A methionine on a strand of bacterial rubredoxin, a small electron-transfer protein, lies at the heart of this binding site, among valines, isoleucines and several acidic side chains. Facing it is a helical minibinder of 93 residues. Every structure and binding effect described here is computed rather than measured.

Target sequence: MNQSTNETGTLRKWMCVVCGFIYEEALGLPDEGIEPGTRWADVPDTWTCPDCGATKEDFEMIEID

Starting binder: SREREFERAIELITLLVQLRVLLDRARAKGESEREIRRIERHFEETAREAVRLLRRMDYRRVRREIERKFGRSARMMRYVEEVFRVLEELLNQ

At the outset, the binder's first helix lies against target Met15, Ile22, Ile62 and Glu63, and its second reaches target Ile64. The third and fourth helices and their connecting loop cover target Val17 to Gly20, with salt bridges to target Asp58 and Glu60. Below, residues belong to the binder unless assigned to the target, and substitutions carry forward only when a mutant becomes the running best.

## Positions 42 and 76

With the starting design as the baseline, histidine 42 to valine plus methionine 76 to phenylalanine lowers predicted affinity. His42 originally rests against target Ile64, and Met76 against target Cys19 and Gly20. The mutant cannot be placed reliably on the target, so its contacts cannot explain the loss.

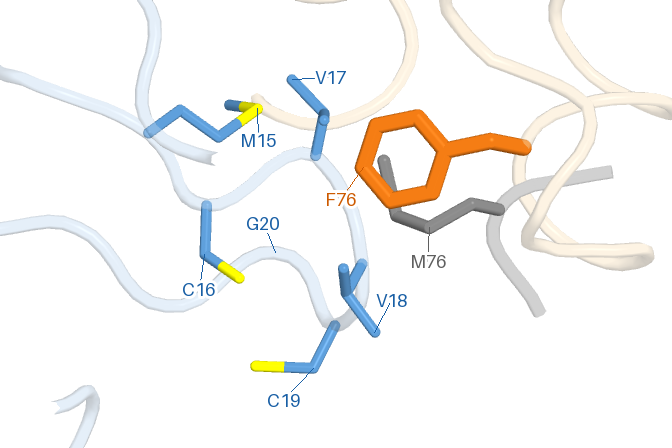
Methionine 76 to phenylalanine beside target Met15 to Gly20, with the old side chain gray, the new one orange and target residues blue. Dashes in these pictures mark polar contacts in a single prediction; the description keeps to bonds found in a majority of the models.

## Positions 72 and 73

If arginine 72 is changed to tyrosine and serine 73 to alanine, binding is likely to be poorer. The loop gives up a salt bridge to target Asp58 and a hydrogen bond to the backbone of target Val18. Ala73 still touches that valine, but Tyr72 finds no lasting partner, and Arg75 loses its hydrogen bond to target Cys19.

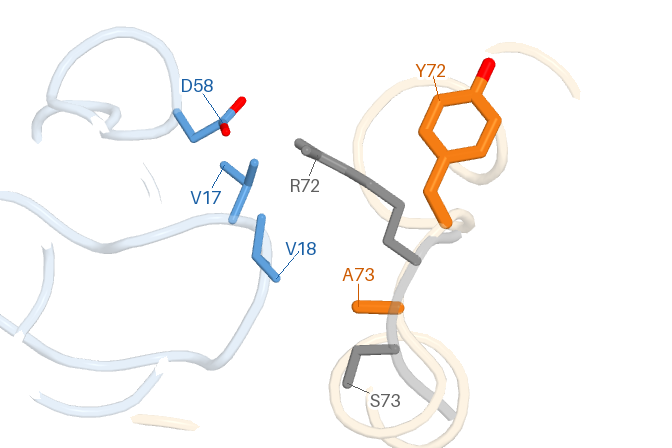
Arginine 72 to tyrosine and serine 73 to alanine, with target Val17, Val18 and Asp58.

## Position 18

For glutamine 18 to tryptophan, the predicted effect on binding is unfavorable. Gln18, in the first helix, fits against target Met15 and Ile62 and hydrogen-bonds to the backbone of target Glu60. The bulky indole may not fit this space, although the mutant's placement is too uncertain to tell.

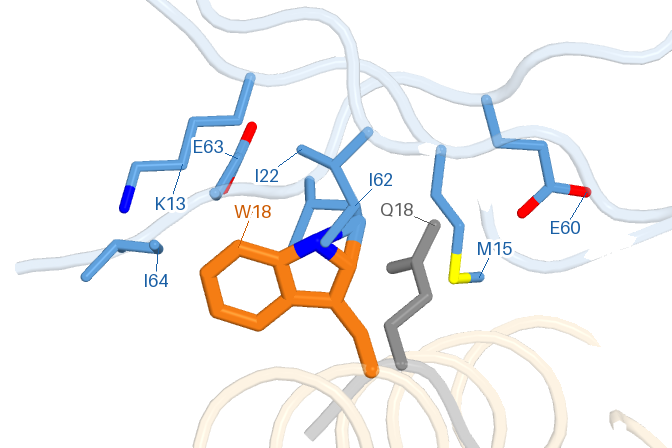
Glutamine 18 to tryptophan, with target Met15, Glu60 and Ile62.

## Positions 18 and 42

The variant with glutamine 18 to alanine and histidine 42 to lysine is predicted to bind more strongly, and becomes the running best. Ala18 keeps contact with target Met15 and Ile62 but loses the hydrogen bond, while Lys42 only grazes target Asp65. Phe70 and Met76 now reach target Met15, and Leu15 reaches target Ile64, as Val21 and Leu22 each lose a contact. Neither substitution can be credited alone.

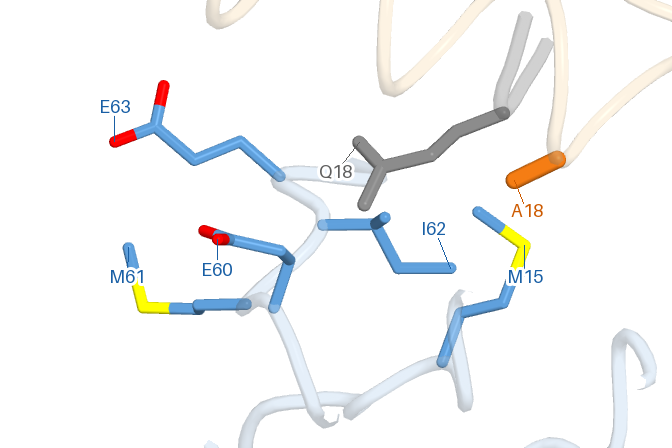
Glutamine 18 to alanine, with target Met15, Glu60 and Ile62.

## Position 72

The next mutant takes arginine 72 to asparagine; predicted binding is greatly diminished. The salt bridge to target Asp58 disappears, and the short, neutral amide makes no persistent contact. This loop position appears to need arginine's reach, its charge or both.

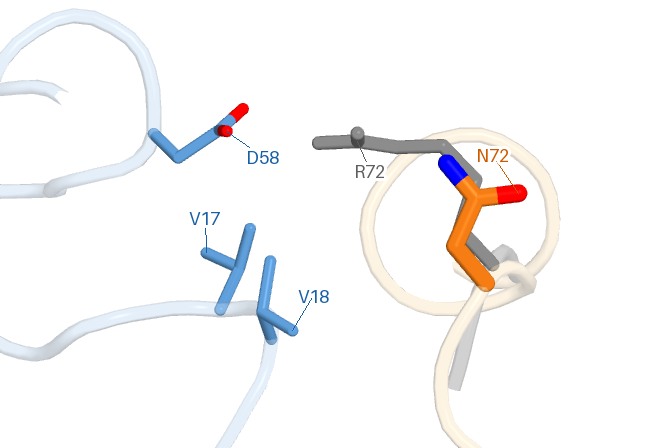
Arginine 72 to asparagine, with target Val17, Val18 and Asp58.

## Position 76

Against the running best, methionine 76 to aspartate sharply lowers computed affinity. From the fourth helix, Met76 spreads over target Met15, Val18, Cys19 and Gly20, whereas the mutant has no dependable binding geometry. A carboxylate would probably have to shed water on this largely nonpolar patch with little compensation.

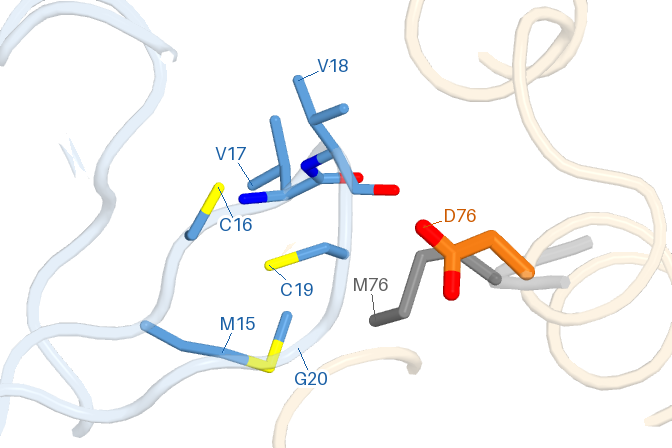
Methionine 76 to aspartate, with target Met15 to Gly20.

## Position 8

If arginine 8 is changed to histidine, weaker binding is expected. Arg8, early in the first helix, forms a salt bridge with target Glu63. Histidine, shorter and mostly uncharged, holds no steady contact, so the missing ion pair is the likely cause.

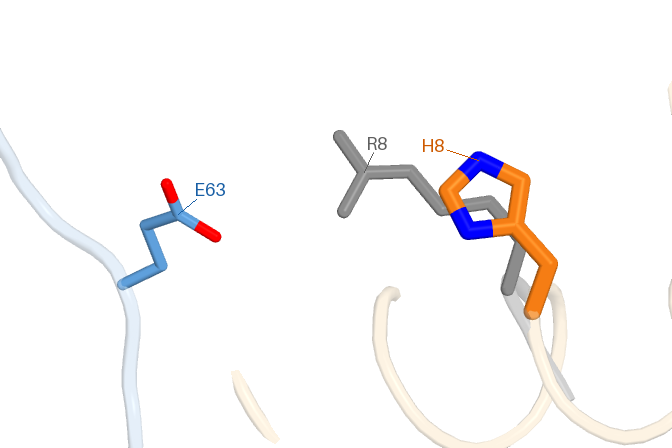
Arginine 8 to histidine, with target Glu63.

## Positions 7 and 70

For glutamate 7 to alanine with phenylalanine 70 to tyrosine, the modelled effect is unfavorable. Position 7 has no stable target contact in either form. In the third helix, Tyr70 meets target Met15 and Val17 as Phe70 does, and elsewhere Lys42 gains a salt bridge to target Asp65. These contacts do not account for the decline.

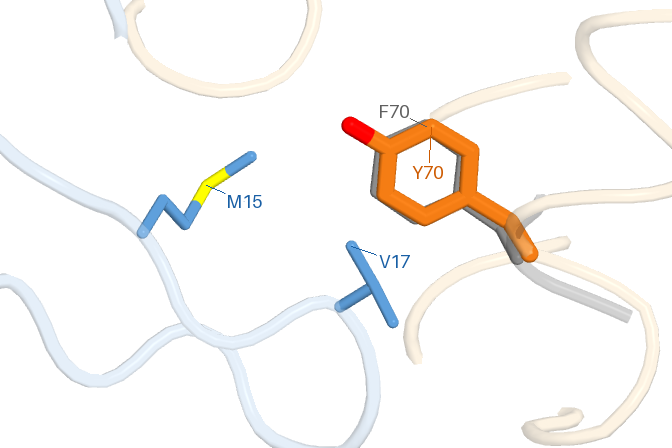
Phenylalanine 70 to tyrosine, with target Met15 and Val17.

## Positions 22 and 76

The variant with leucine 22 to phenylalanine and methionine 76 to glycine is predicted to be a far weaker binder, and its position on the target is unresolved. Glycine removes the side chain covering target Met15 and Val18 to Gly20, and may loosen the helix. Phenylalanine adds bulk where Leu22 meets target Ile22. Either could contribute.

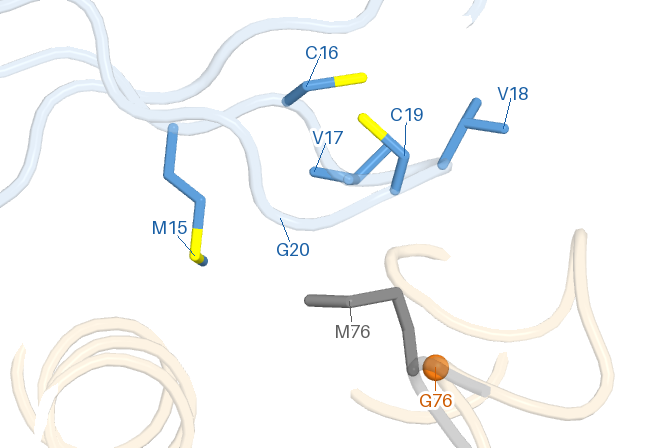
Methionine 76 to glycine, overlaid on the earlier design's pose, with target Met15 to Gly20.

## Positions 18 and 34

This mutant takes alanine 18 to glutamine and arginine 34 to glutamate; predicted binding is greatly enhanced, and both join Lys42 in the running best. Gln18 retains the packing on target Met15 and Ile62 and adds hydrogen bonds to the backbone of target Glu60 and Met61. Val21 regains target Met15, Arg25 meets target Ile22, and Lys29 pairs with target Glu24. Position 34, in the second helix, has no steady contact before or after, but its share is not isolated.

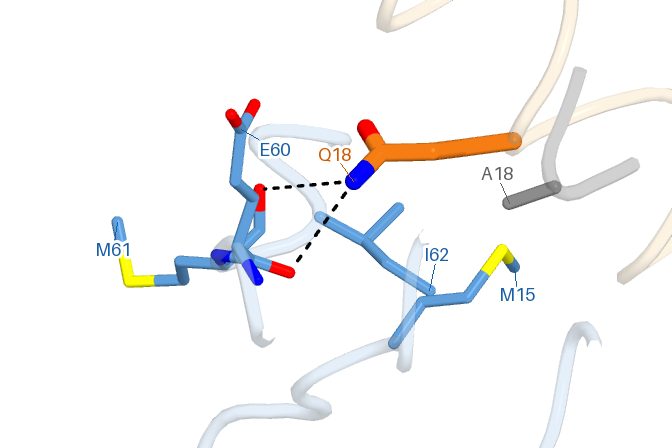
Alanine 18 to glutamine, with target Met15, Glu60, Met61 and Ile62.

## Position 39

Isoleucine 39 to valine keeps predicted affinity near baseline and is not carried forward. Both side chains merely brush target Ile64 from the second helix, so the missing carbon probably matters little.

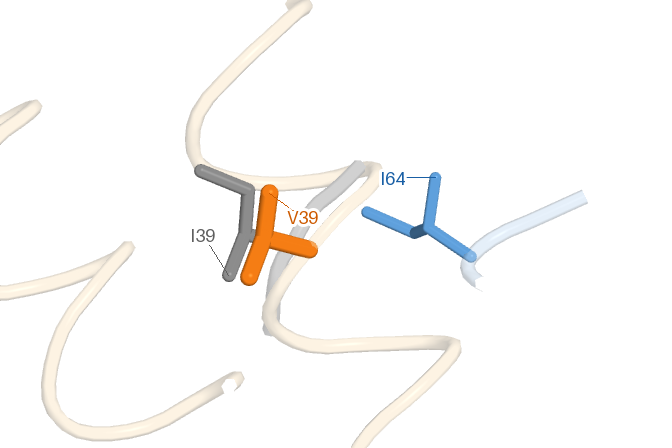
Isoleucine 39 to valine, with target Ile64.

## Positions 38 and 76

If arginine 38 is changed to tyrosine and methionine 76 to phenylalanine, binding is likely to be much poorer. Arg38, in the second helix, lies along target Ile64 and pairs with target Asp65; tyrosine scarcely reaches the former and loses the latter. Phe76 gains target Met15, Val17 and Val18 but leaves target Cys19, and the Lys29 salt bridge breaks. Broader aromatic contact apparently does not make up for the other changes.

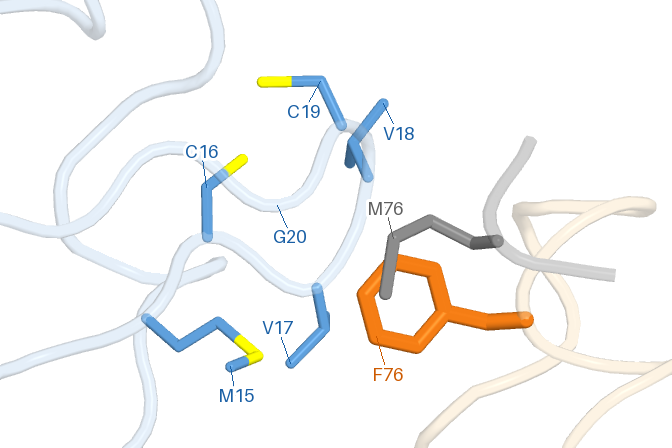
Methionine 76 to phenylalanine, with target Met15 to Gly20.

## Positions 69 and 75

For lysine 69 to glutamate with arginine 75 to valine, the computed effect is strongly unfavorable. In the third helix, a salt bridge to target Glu60 turns into a meeting of like charges. In the fourth, valine cannot replace the hydrogen bond from Arg75 to the backbone of target Cys19. Gln18 also loses its bond to target Glu60, so several polar losses may add up.

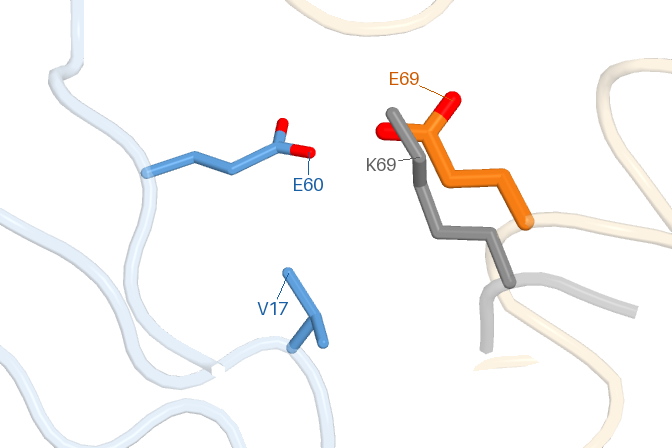
Lysine 69 to glutamate, with target Val17 and Glu60.

## Positions 38 and 76 revisited

The variant with arginine 38 to isoleucine and methionine 76 to aspartate is modelled as a much weaker binder, with no trustworthy placement. Isoleucine cannot form the salt bridge to target Asp65, and aspartate brings charge to the position facing target Cys19 and Gly20. The earlier single mutant suggests that Asp76 could suffice to cause the loss.

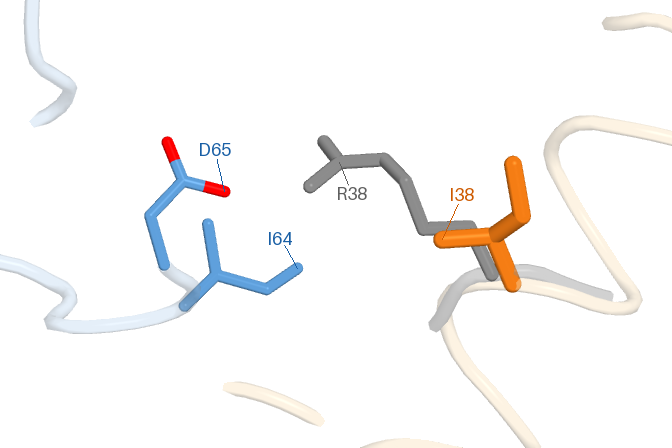
Arginine 38 to isoleucine, overlaid on the earlier design's pose, with target Ile64 and Asp65.

## Positions 15 and 70

This mutant takes leucine 15 to phenylalanine and phenylalanine 70 to histidine; predicted binding is greatly diminished. In the first helix, position 15 shifts from target Glu63 to target Ile64. His70 stays against target Val17 and adds a hydrogen bond to its backbone, but Gln18 loses its bond to target Glu60 and Lys42 leaves target Ile64. The larger residue at 15 may disturb its neighbors, though a cost from the more polar histidine is also possible.

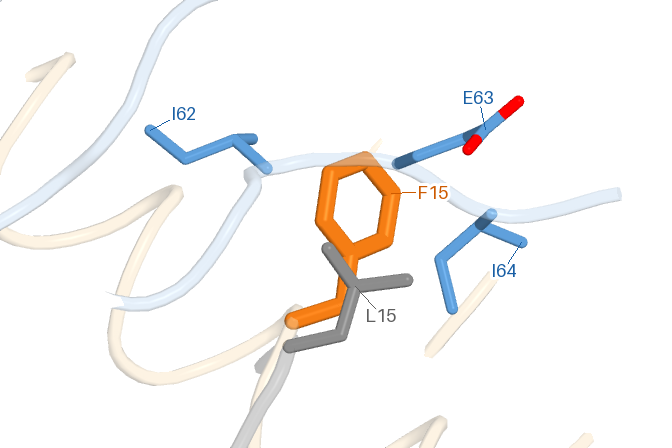
Leucine 15 to phenylalanine, with target Ile62, Glu63 and Ile64.

## Position 22

Relative to the running best, leucine 22 to phenylalanine lowers predicted affinity. Leu22 skims target Lys13, Ile22 and Ile64, while the ring packs more fully against target Lys13 and Ile64. The closer contact brings no benefit and leaves the loss unexplained.

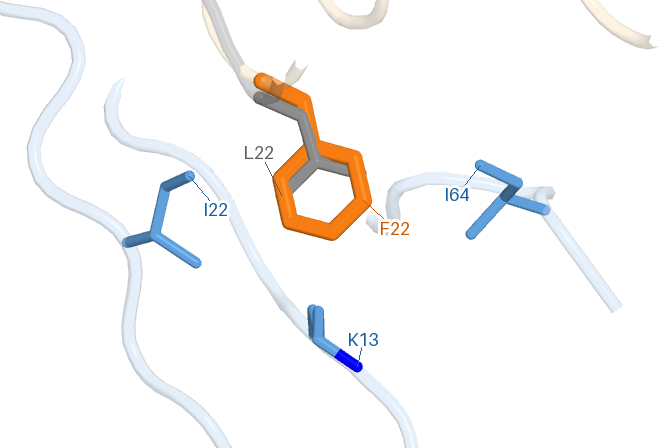
Leucine 22 to phenylalanine, with target Lys13, Ile22 and Ile64.

## Positions 14 and 15

If threonine 14 is changed to isoleucine and leucine 15 to tyrosine, far poorer binding is expected. Ile14 presses on target Glu60, which threonine hardly touches, and Tyr15 covers target Ile62 and Glu63, hydrogen-bonding to the latter's backbone. However, Gln18 loses its bond to target Met61, Leu19 leaves target Ile64, and Lys29 parts from target Glu24. The added bulk may unseat the rest of the first helix.

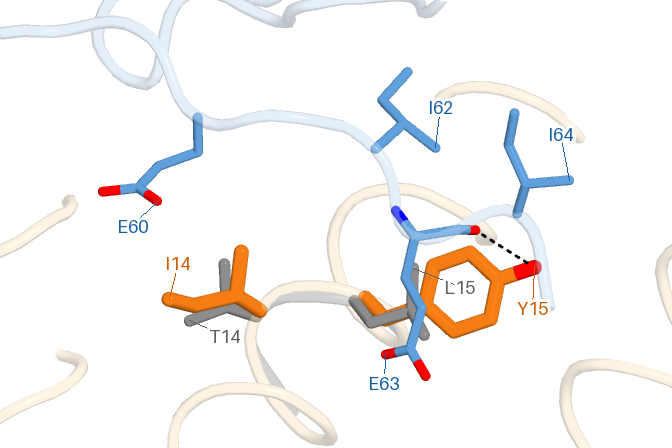
Threonine 14 to isoleucine and leucine 15 to tyrosine, with target Glu60 and Ile62 to Ile64.

## Position 25

For arginine 25 to glutamate, the predicted effect is favorable, and the mutant becomes the running best. Both side chains reach from the first helix to target Ile22, but glutamate gives up a salt bridge to target Glu24. The contacts offer no explanation for the gain.

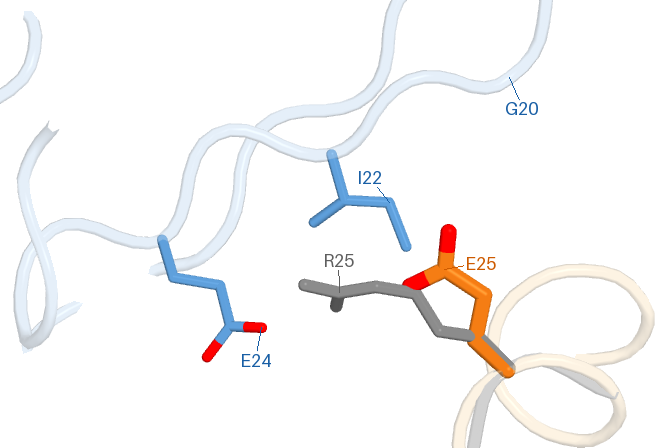
Arginine 25 to glutamate, with target Gly20, Ile22 and Glu24.

## Position 18 revisited

The glutamine 18 to alanine variant is predicted to bind far more weakly than the running best. Alanine still touches target Met15 and Ile62 but forfeits the hydrogen bonds to the backbone of target Glu60 and Met61, and Leu15, Leu19 and Val21 each lose a contact. Made alone, this substitution suggests that the amide anchors the first helix, and that the earlier gain alongside Lys42 may have come despite the alanine.

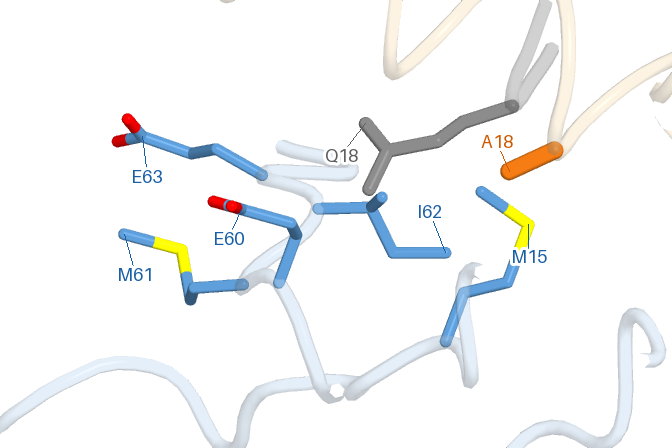
Glutamine 18 to alanine, with target Met15 and Glu60 to Glu63.

## What rubredoxin asks of a binder

The best design overall carries arginine 25 to glutamate, arginine 34 to glutamate and histidine 42 to lysine. It is predicted to bind far better than the start, with a confidently modelled interface.

Final binder: SREREFERAIELITLLVQLRVLLDEARAKGESEEEIRRIERKFEETAREAVRLLRRMDYRRVRREIERKFGRSARMMRYVEEVFRVLEELLNQ

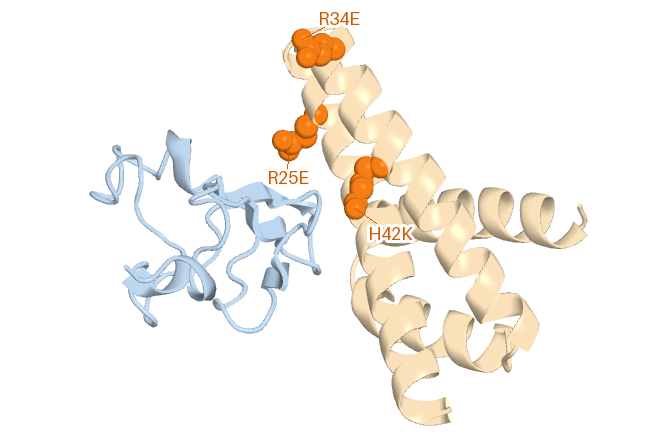
The final complex, with the target pale blue, the binder pale orange and side chains that differ from the start as orange spheres.

The predictions favor glutamine at position 18, where one side chain packs against target Met15 and Ile62 and hydrogen-bonds to the backbone of target Glu60 and Met61. Around it, the aliphatic Leu15, Leu19 and Val21 cover target Met15 and Ile62 to Ile64. Glu25 rests on target Ile22, Lys29 pairs with target Glu24, and the long chains of Arg38 and Lys42 lie against target Ile64.

Across the site, the favored residues are nonpolar at 70 and 76: phenylalanine on target Val17 and flexible methionine on target Cys19 and Gly20. Positive side chains at 69 and 72 meet target Glu60 and Asp58, while Ser73 and Arg75 hydrogen-bond to the backbone of target Val18 and Cys19. Single substitutions support Gln18, Arg72 and Met76 most strongly; many of the other preferences rest on paired changes or contacts alone.

The predictions disfavor aspartate at 76, neutral replacements at 72, histidine at 8, and aromatic rings at 18, 22 and probably 15. They tend to reward moderately sized side chains that preserve the hydrogen bonds to the target's backbone over larger ones that simply touch more of its surface.